Client: The target is the C-terminal domain-containing flagellar basal body P-ring formation protein FlgA from Leptospira interrogans: MHIDWTIKDSKHEKVLSTFRIFSKGRDFIPEAVVRSVSKILASIPPSGSVLKVKDEDLIVNVGALDGLKKGSKIQIYNSSGKSGEATIEEIDYFLSRAVPDNGINGLKTISEGDRIFWKR

My starting design is a 65-residue minibinder: EFILPSGARVRPSWERIDGERVLVFDVRERNQRKRLIARLDPDGRRARFVVIDGDIRHEFELVAN

Structure prediction before any mutation:
Amino acid sequence: MHIDWTIKDSKHEKVLSTFRIFSKGRDFIPEAVVRSVSKILASIPPSGSVLKVKDEDLIVNVGALDGLKKGSKIQIYNSSGKSGEATIEEIDYFLSRAVPDNGINGLKTISEGDRIFWKR
Amino acid sequence: EFILPSGARVRPSWERIDGERVLVFDVRERNQRKRLIARLDPDGRRARFVVIDGDIRHEFELVAN
């Protein structure tokens, strides 16, 4: 017997994916859950961290190999919430340099270890 | 433990939270870790996920048709 499974993004009420599992018994929900993990994780925005806050810019631990490019906008978060926004100005394979959208004042709320996110 | 096509390493485990047994996936990637918590409904046709990504949480639902 084949069972169709649907993965939905609860916040946006949007279907991410569907898949079918051949059921051999009644304990097939753990199998469906395990198969869902890769699809769910692939839907999460890519992320990285602030490595260093410099006088006028900051260094992040993601680069071209992570899908980042010059001009990419990044969102920066700490434990209290959003701490800033920045734009990638120089990019290397594993690292990049970003400039806060609010200039030097934007650096005042950004710390090493803050999480960064961007759109693929 | 299993490895996703992305290279992420995933370690599943059963845990108990507030008396409820949940399936937890510890996910390790190049510079970060995530935790995915799956709560299974008793009828076996629905599961609810929370992905903990630092301070950010993403919620998903898995439903049998």

What does the site look like?

Consultant: All structures and outcomes here are computed predictions, not measurements. The binder lays a sheet across a target helix bearing Val33, Val37, Ile40 and Leu41. Its last strand pairs with the backbone of target Asp4, Thr6, Lys8 and Ser10, placing binder Phe60 and Leu62 between the target's strand and helix. Elsewhere, binder Arg30 and Asp53 form salt bridges with target Asp66 and Arg115, respectively. Each design is compared with the template, meaning the best design so far.

Client: True or false: F25Y/A38S binds less tightly than the starting template.

Consultant: False; predicted binding is roughly equal. Binder Phe25 lies against target Val33, Val34 and Val37, while the more polar tyrosine keeps only Val37. Binder Ala38 merely grazes target Val33, so serine has little to lose. The template stays.

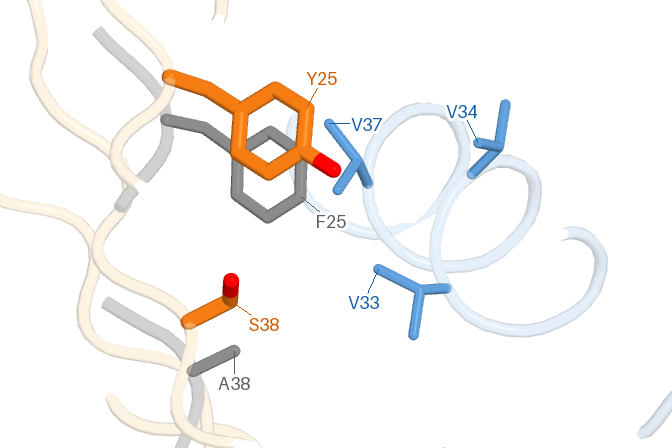
F25Y/A38S near target Val33, Val34 and Val37, with old side chains gray, new ones orange and target residues blue. Here and below, any dashes link polar atoms that lie close in one sampled model; a bond that most other predictions lack is treated as absent in the text.

Client: Briefly: V51Y/F60E and binding?

Consultant: It greatly impairs predicted binding. In the template, binder Val51 touches target Ile44, and binder Phe60 sits among target Asp9, Leu16, Ile40 and Ile44. The variant cannot be placed reliably, so its contacts are unknown. A carboxylate plausibly suits that largely greasy pocket poorly, though the bulky tyrosine may contribute.

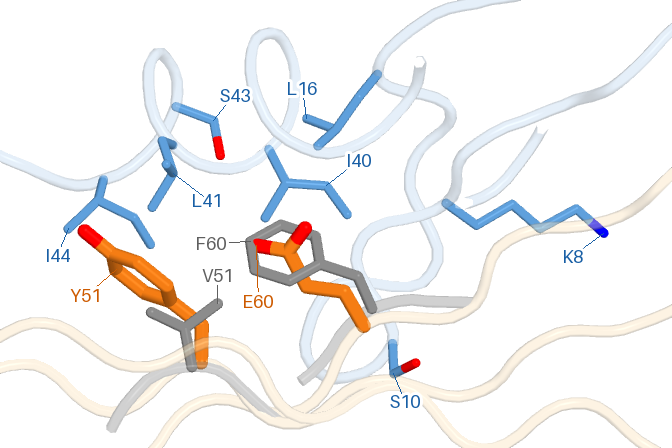
V51Y/F60E laid onto the template's pose, near target Leu16, Ile40 and Ile44.

Client: Does F60Y/A64R make this a better binder?

Consultant: No, it is predicted to be about the same. Binder Tyr60 keeps a ring against target Asp9, Leu16 and Ile40, trading Ile44 for a hydrogen bond to Ser43. Farther along the strand, Arg64 retains alanine's contact with target Trp5 and reaches Ile3. Neither substitution is kept.

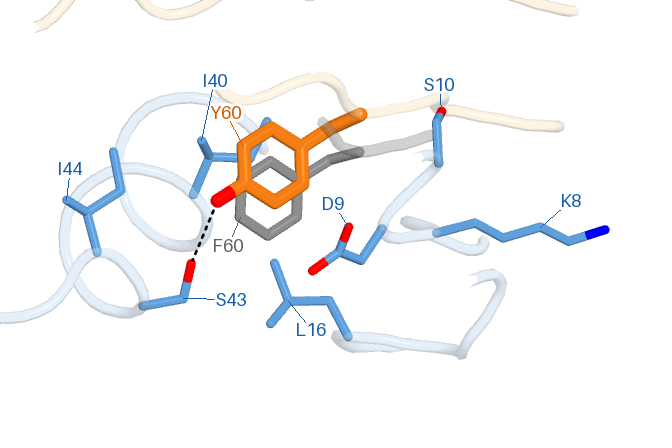
F60Y beside target Asp9, Leu16, Ile40 and Ser43.

Client: If F25Y/A64V were the only difference from the template, would binding remain the same?

Consultant: Yes, it is expected to stay about level, so the template stands. Binder Tyr25 again keeps only target Val37, and binder Val64 rests on target Trp5 as alanine does. Both positions seem to allow some variation.

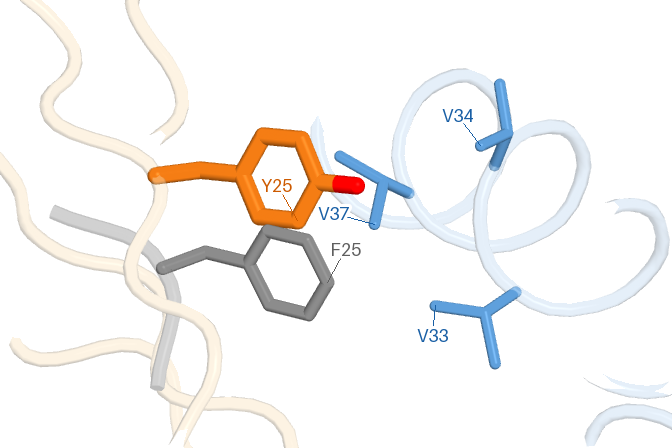
F25Y with target Val33, Val34 and Val37.

Client: Should I worry about E59R/L62P, or welcome it?

Consultant: Worry; binding is predicted to worsen. Binder Arg59 preserves the backbone pairing with target Ser10. Binder Leu62, however, nestles among target Trp5, Phe19, Ala32 and Val33, whereas proline only brushes Thr6 and Ile7. Proline lacks a backbone NH and probably distorts the strand, since binder Asn65 also loses its pairing with target Asp4.

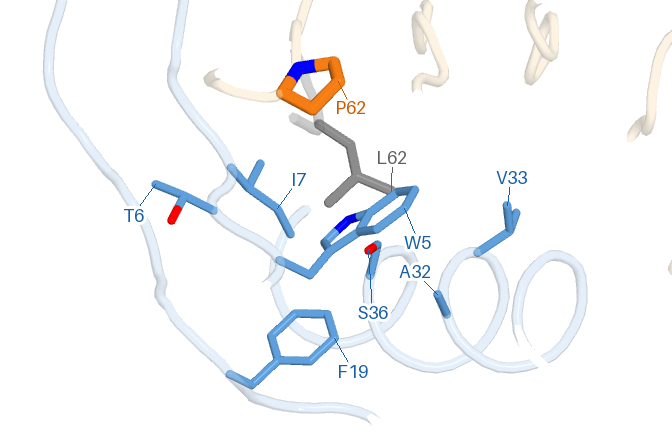
L62P amid target Trp5, Thr6, Ile7, Phe19 and Val33.

Client: Does F49I/I56L reduce binding to the target?

Consultant: No, it increases predicted binding, and this becomes the template. Binder Phe49 touches target Val33, Ser36 and Ile40; isoleucine keeps just Ile40. Yet binder Trp14 and Leu23 now reach target Pro30, and binder Ala38 meets target Val33, so a smaller side chain may let the sheet settle onto the helix. Position 56 stays on target Phe117, and its share cannot be separated.

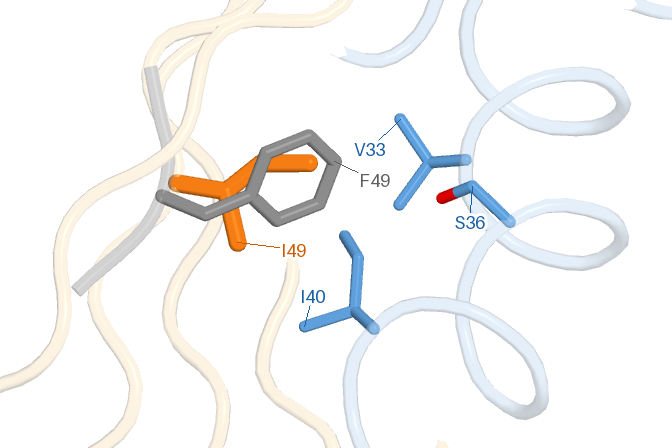
F49I facing target Val33, Ser36 and Ile40.

Client: True or false: Q32L/L62F binds less tightly than this new template.

Consultant: True, far less tightly in the prediction. Binder Gln32 hydrogen-bonds to target Ser47, while leucine can only lean on Ser47, Gly48 and Arg115. Binder Phe62 keeps leucine's partners and adds target Ile7 and Ser36. More contact need not mean better fit: the ring may crowd the pocket, the lost hydrogen bonds may matter, or both.

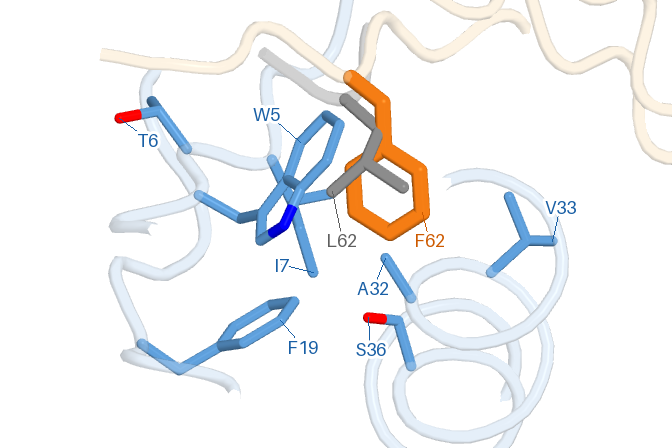
L62F among target Trp5, Ile7, Phe19 and Ser36.

Client: In short, what does L40V/L62H do to binding?

Consultant: It sharply impairs modelled binding. Binder Val40 still touches target Ile29, as leucine does. Binder His62 gains target Ile7 and a hydrogen bond to Ser36 but leaves Val33. Burying a polar ring among hydrophobic residues is the likelier cost, although neither substitution appears alone.

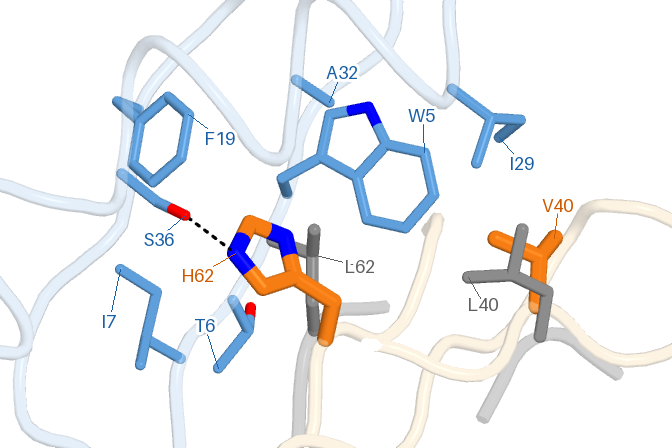
L40V/L62H with target Trp5, Phe19, Ile29 and Ser36.

Client: Is the binder any better with I49Y/A64E?

Consultant: No, it is predicted to be worse. Binder Tyr49 regains target Val33 and Ser36, while binder Trp14, Leu23 and Ala38 lose their helix contacts, supporting the idea that a ring here props the sheet away. Binder Glu64 adds a salt bridge to target Arg26, but binder Arg45 also ends up near that positive charge.

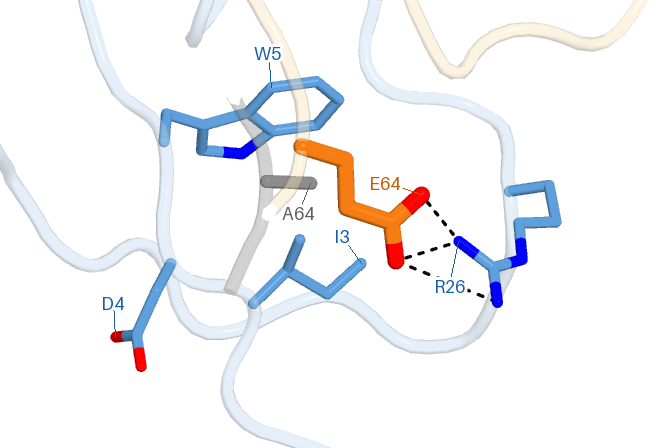
A64E near target Ile3, Trp5 and Arg26.

Client: With W14V/N65D as the only difference, would binding stay the same?

Consultant: Yes, computed binding is about unchanged. Shrinking binder Trp14 gives up target Pro30. At the binder's end, Asp65 keeps the backbone pairing with target Asp4, but brings like charges together and loses the hydrogen bond to target Thr6. A new salt bridge from binder Arg21 to target Asp27 may compensate. The template stays.

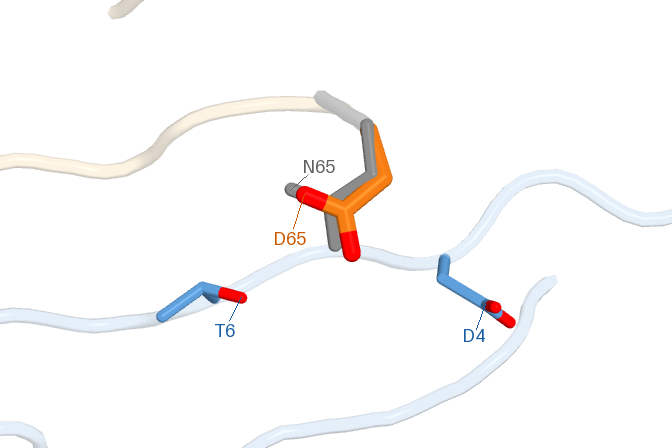
N65D beside target Asp4 and Thr6.

Client: Is A47L/D53E cause for concern or for hope?

Consultant: Concern; binding is expected to weaken. Binder Leu47 extends beyond alanine's partner, target Ile29, to Trp5 and Val33, perhaps jostling binder Leu62, which loses target Phe19. Binder Glu53 gains a hydrogen bond to target Ser47 but drops aspartate's salt bridge to target Arg115, which binder Asp55 takes up. Either substitution could be responsible.

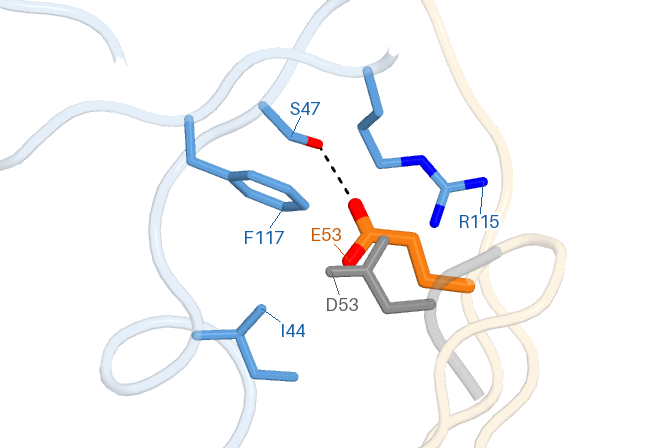
D53E near target Ser47, Arg115 and Phe117.

Client: Does F25L/F60D reduce binding?

Consultant: Yes, it reduces predicted binding. Binder Leu25 hardly reaches the target valines that phenylalanine covers. Binder Asp60 keeps target Ile40, loses Leu16 and puts a negative charge near target Asp9. Lost hydrophobic packing and repulsion probably both count.

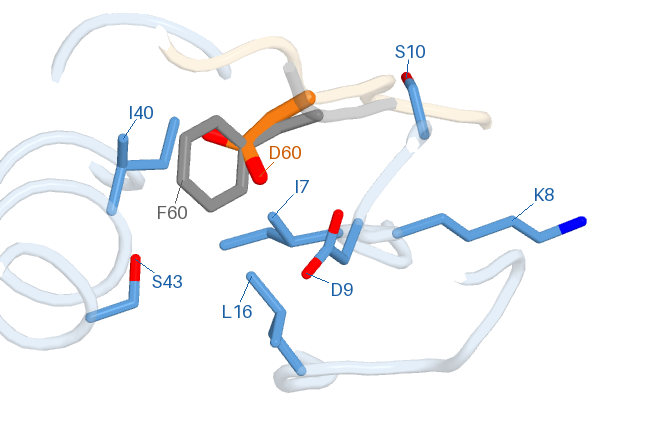
F60D with target Asp9, Leu16 and Ile40.

Client: True or false: R45W/E59H binds less tightly than the template.

Consultant: False; it is predicted to bind more tightly, and becomes the template. In a binder loop, Arg45 only skims target Trp5 and Ile29, whereas tryptophan lies against target Ile3 and Phe28. Binder His59 keeps the same backbone pairing with target Ser10. The added hydrophobic contact is the more visible explanation, though histidine may help too.

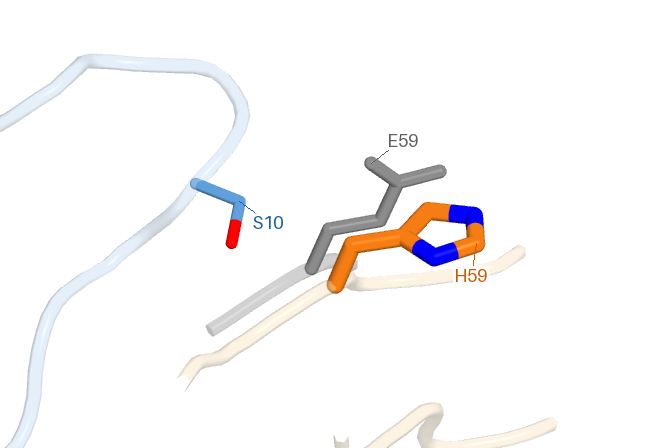
E59H opposite target Ser10.

Client: Briefly: V51M/F60W and binding?

Consultant: It impairs computed binding. Binder Met51 touches target Ile44 as valine does, but binder His58 loses that contact. Binder Trp60 picks up target Ile7 and Lys8 while leaving Leu16, and binder Leu36 comes off target Ile40. The larger side chains may disturb their neighbours' fit, despite some new helix contacts elsewhere.

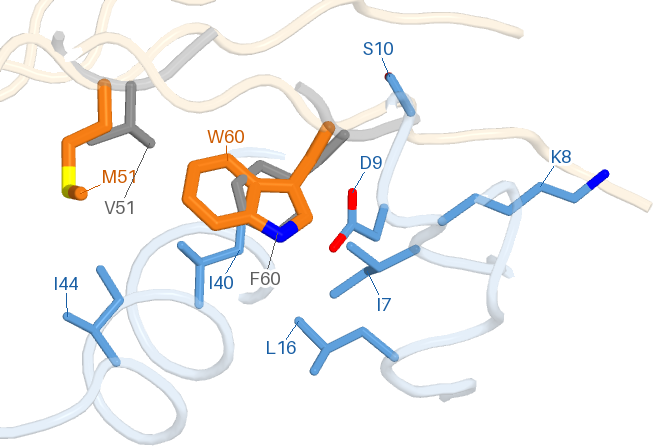
V51M/F60W near target Ile7, Lys8, Leu16, Ile40 and Ile44.

Client: Does D53I/N65K make a better binder?

Consultant: No, a worse one, by prediction. Binder Ile53 reaches target Ile44 but gives up aspartate's salt bridge and backbone hydrogen bond to target Arg115. Binder Lys65 stays paired with target Asp4 and loses the hydrogen bond to Thr6. The extra packing apparently does not repay those polar losses.

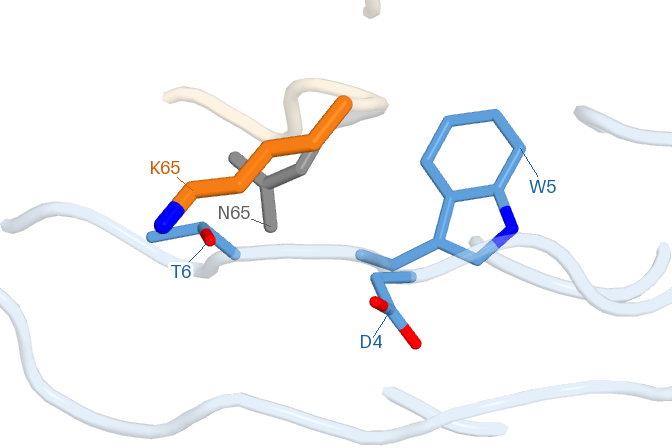
N65K alongside target Asp4, Trp5 and Thr6.

Client: If only N31H/K34L changed, would binding remain the same?

Consultant: No, it is predicted to increase, making this the template. The binder's loop residue Asn31 scarcely meets the target, while histidine rests on target Gly48, Asn61 and Val62 and hydrogen-bonds to the Asn61 backbone. On the adjoining binder strand, Leu34 replaces a loosely placed lysine and gives target Ile44 a hydrophobic partner. Either or both may supply the gain.

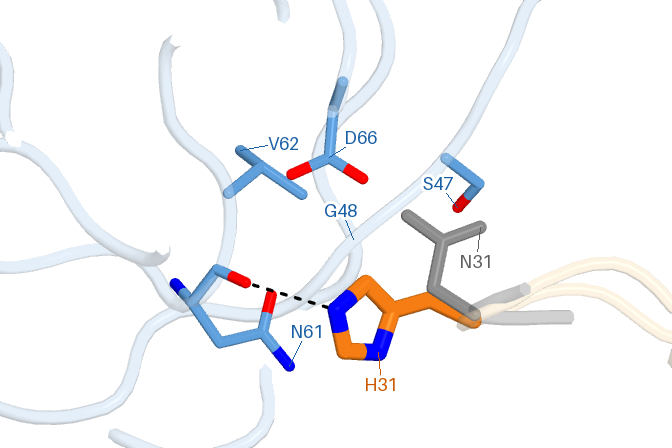
N31H by target Gly48, Asn61 and Val62.

Client: Should L34V/G44V worry me or encourage me?

Consultant: It should worry you, as modelled binding declines. Binder Val34, shorter than leucine, loses target Ile44 and only grazes Leu41. Binder Gly44 lies marginally against target Trp5 and Ile29, and valine there finds no stable partner. Glycine allows backbone angles that valine disfavors, so the loop may also be strained.

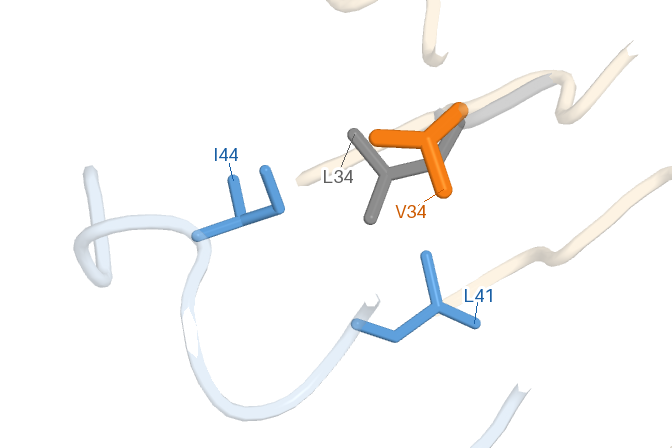
L34V near target Leu41 and Ile44.

Client: Does Q32R/V63A reduce binding?

Consultant: No, predicted binding holds, and the template is unchanged. Binder Arg32 loses glutamine's packing against target Pro46 and Ser47 but still hydrogen-bonds to Ser47 and the Pro45 backbone. Binder position 63 pairs with target Thr6 through its backbone, which alanine also provides.

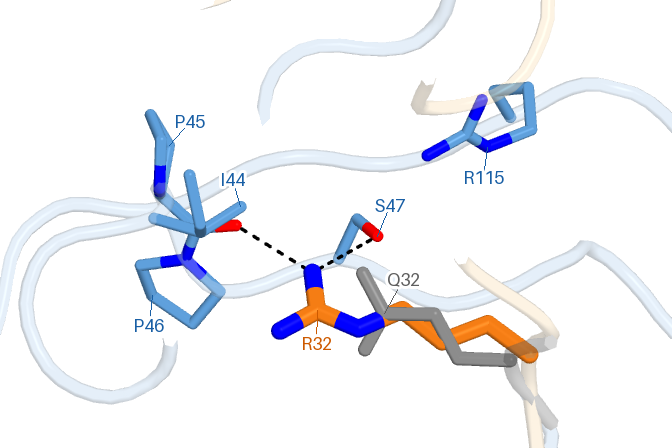
Q32R beside target Pro45, Pro46 and Ser47.

Client: True or false: F2I/F60T binds less tightly than the template.

Consultant: True; predicted binding is far weaker, and the binder shifts position. On its first strand, Ile2 keeps target Val34 but loses Val37. Binder Thr60 touches only target Ile7, abandoning Asp9, Leu16, Ile40 and Ile44. Threonine is probably too small for that pocket, though both lost rings may matter.

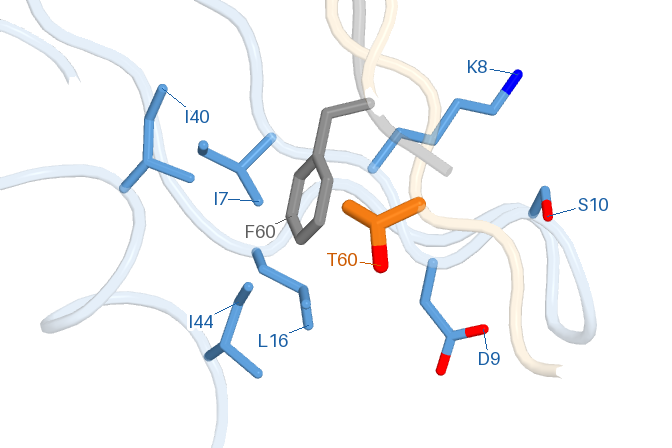
F60T with target Ile7, Asp9, Leu16, Ile40 and Ile44.

Client: Which design comes out best overall?

Consultant: The one carrying F49I/I56L, R45W/E59H and N31H/K34L. It has a confidently modelled interface and is predicted to bind far better than the start: EFILPSGARVRPSWERIDGERVLVFDVRERHQRLRLIARLDPDGWRARIVVIDGDLRHHFELVAN

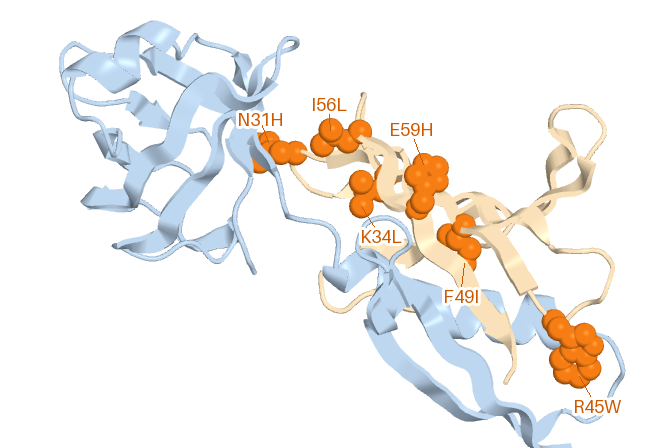
The whole final complex, with the target pale blue, the binder pale orange and side chains that differ from the start as orange spheres.

Client: So what does this target want from a binder?

Consultant: The predictions favor a strand paired along the target's edge, beside a closely fitted hydrophobic face. Because substitutions come in pairs, each position's preference is an inference. Binder positions 59, 61, 63 and 65 supply the backbone pairing, and those varied keep it with other side chains. Between them, position 60 suits phenylalanine or tyrosine, and 62 suits leucine. Designs with acidic residues, threonine or tryptophan at 60, or proline, phenylalanine or histidine at 62, all fare worse.

Over the target helix, the predictions favor an aromatic ring at binder position 25 but a compact isoleucine at 49, with valine at 51 and leucine at 34 meeting target Ile44. Around the edges, they favor tryptophan at 45, histidine at 31, a hydrogen-bond donor at 32 and aspartate at 53 facing target Arg115. They argue against charge or extra bulk in pockets that are already filled, and against trading those polar links for hydrophobic contact alone.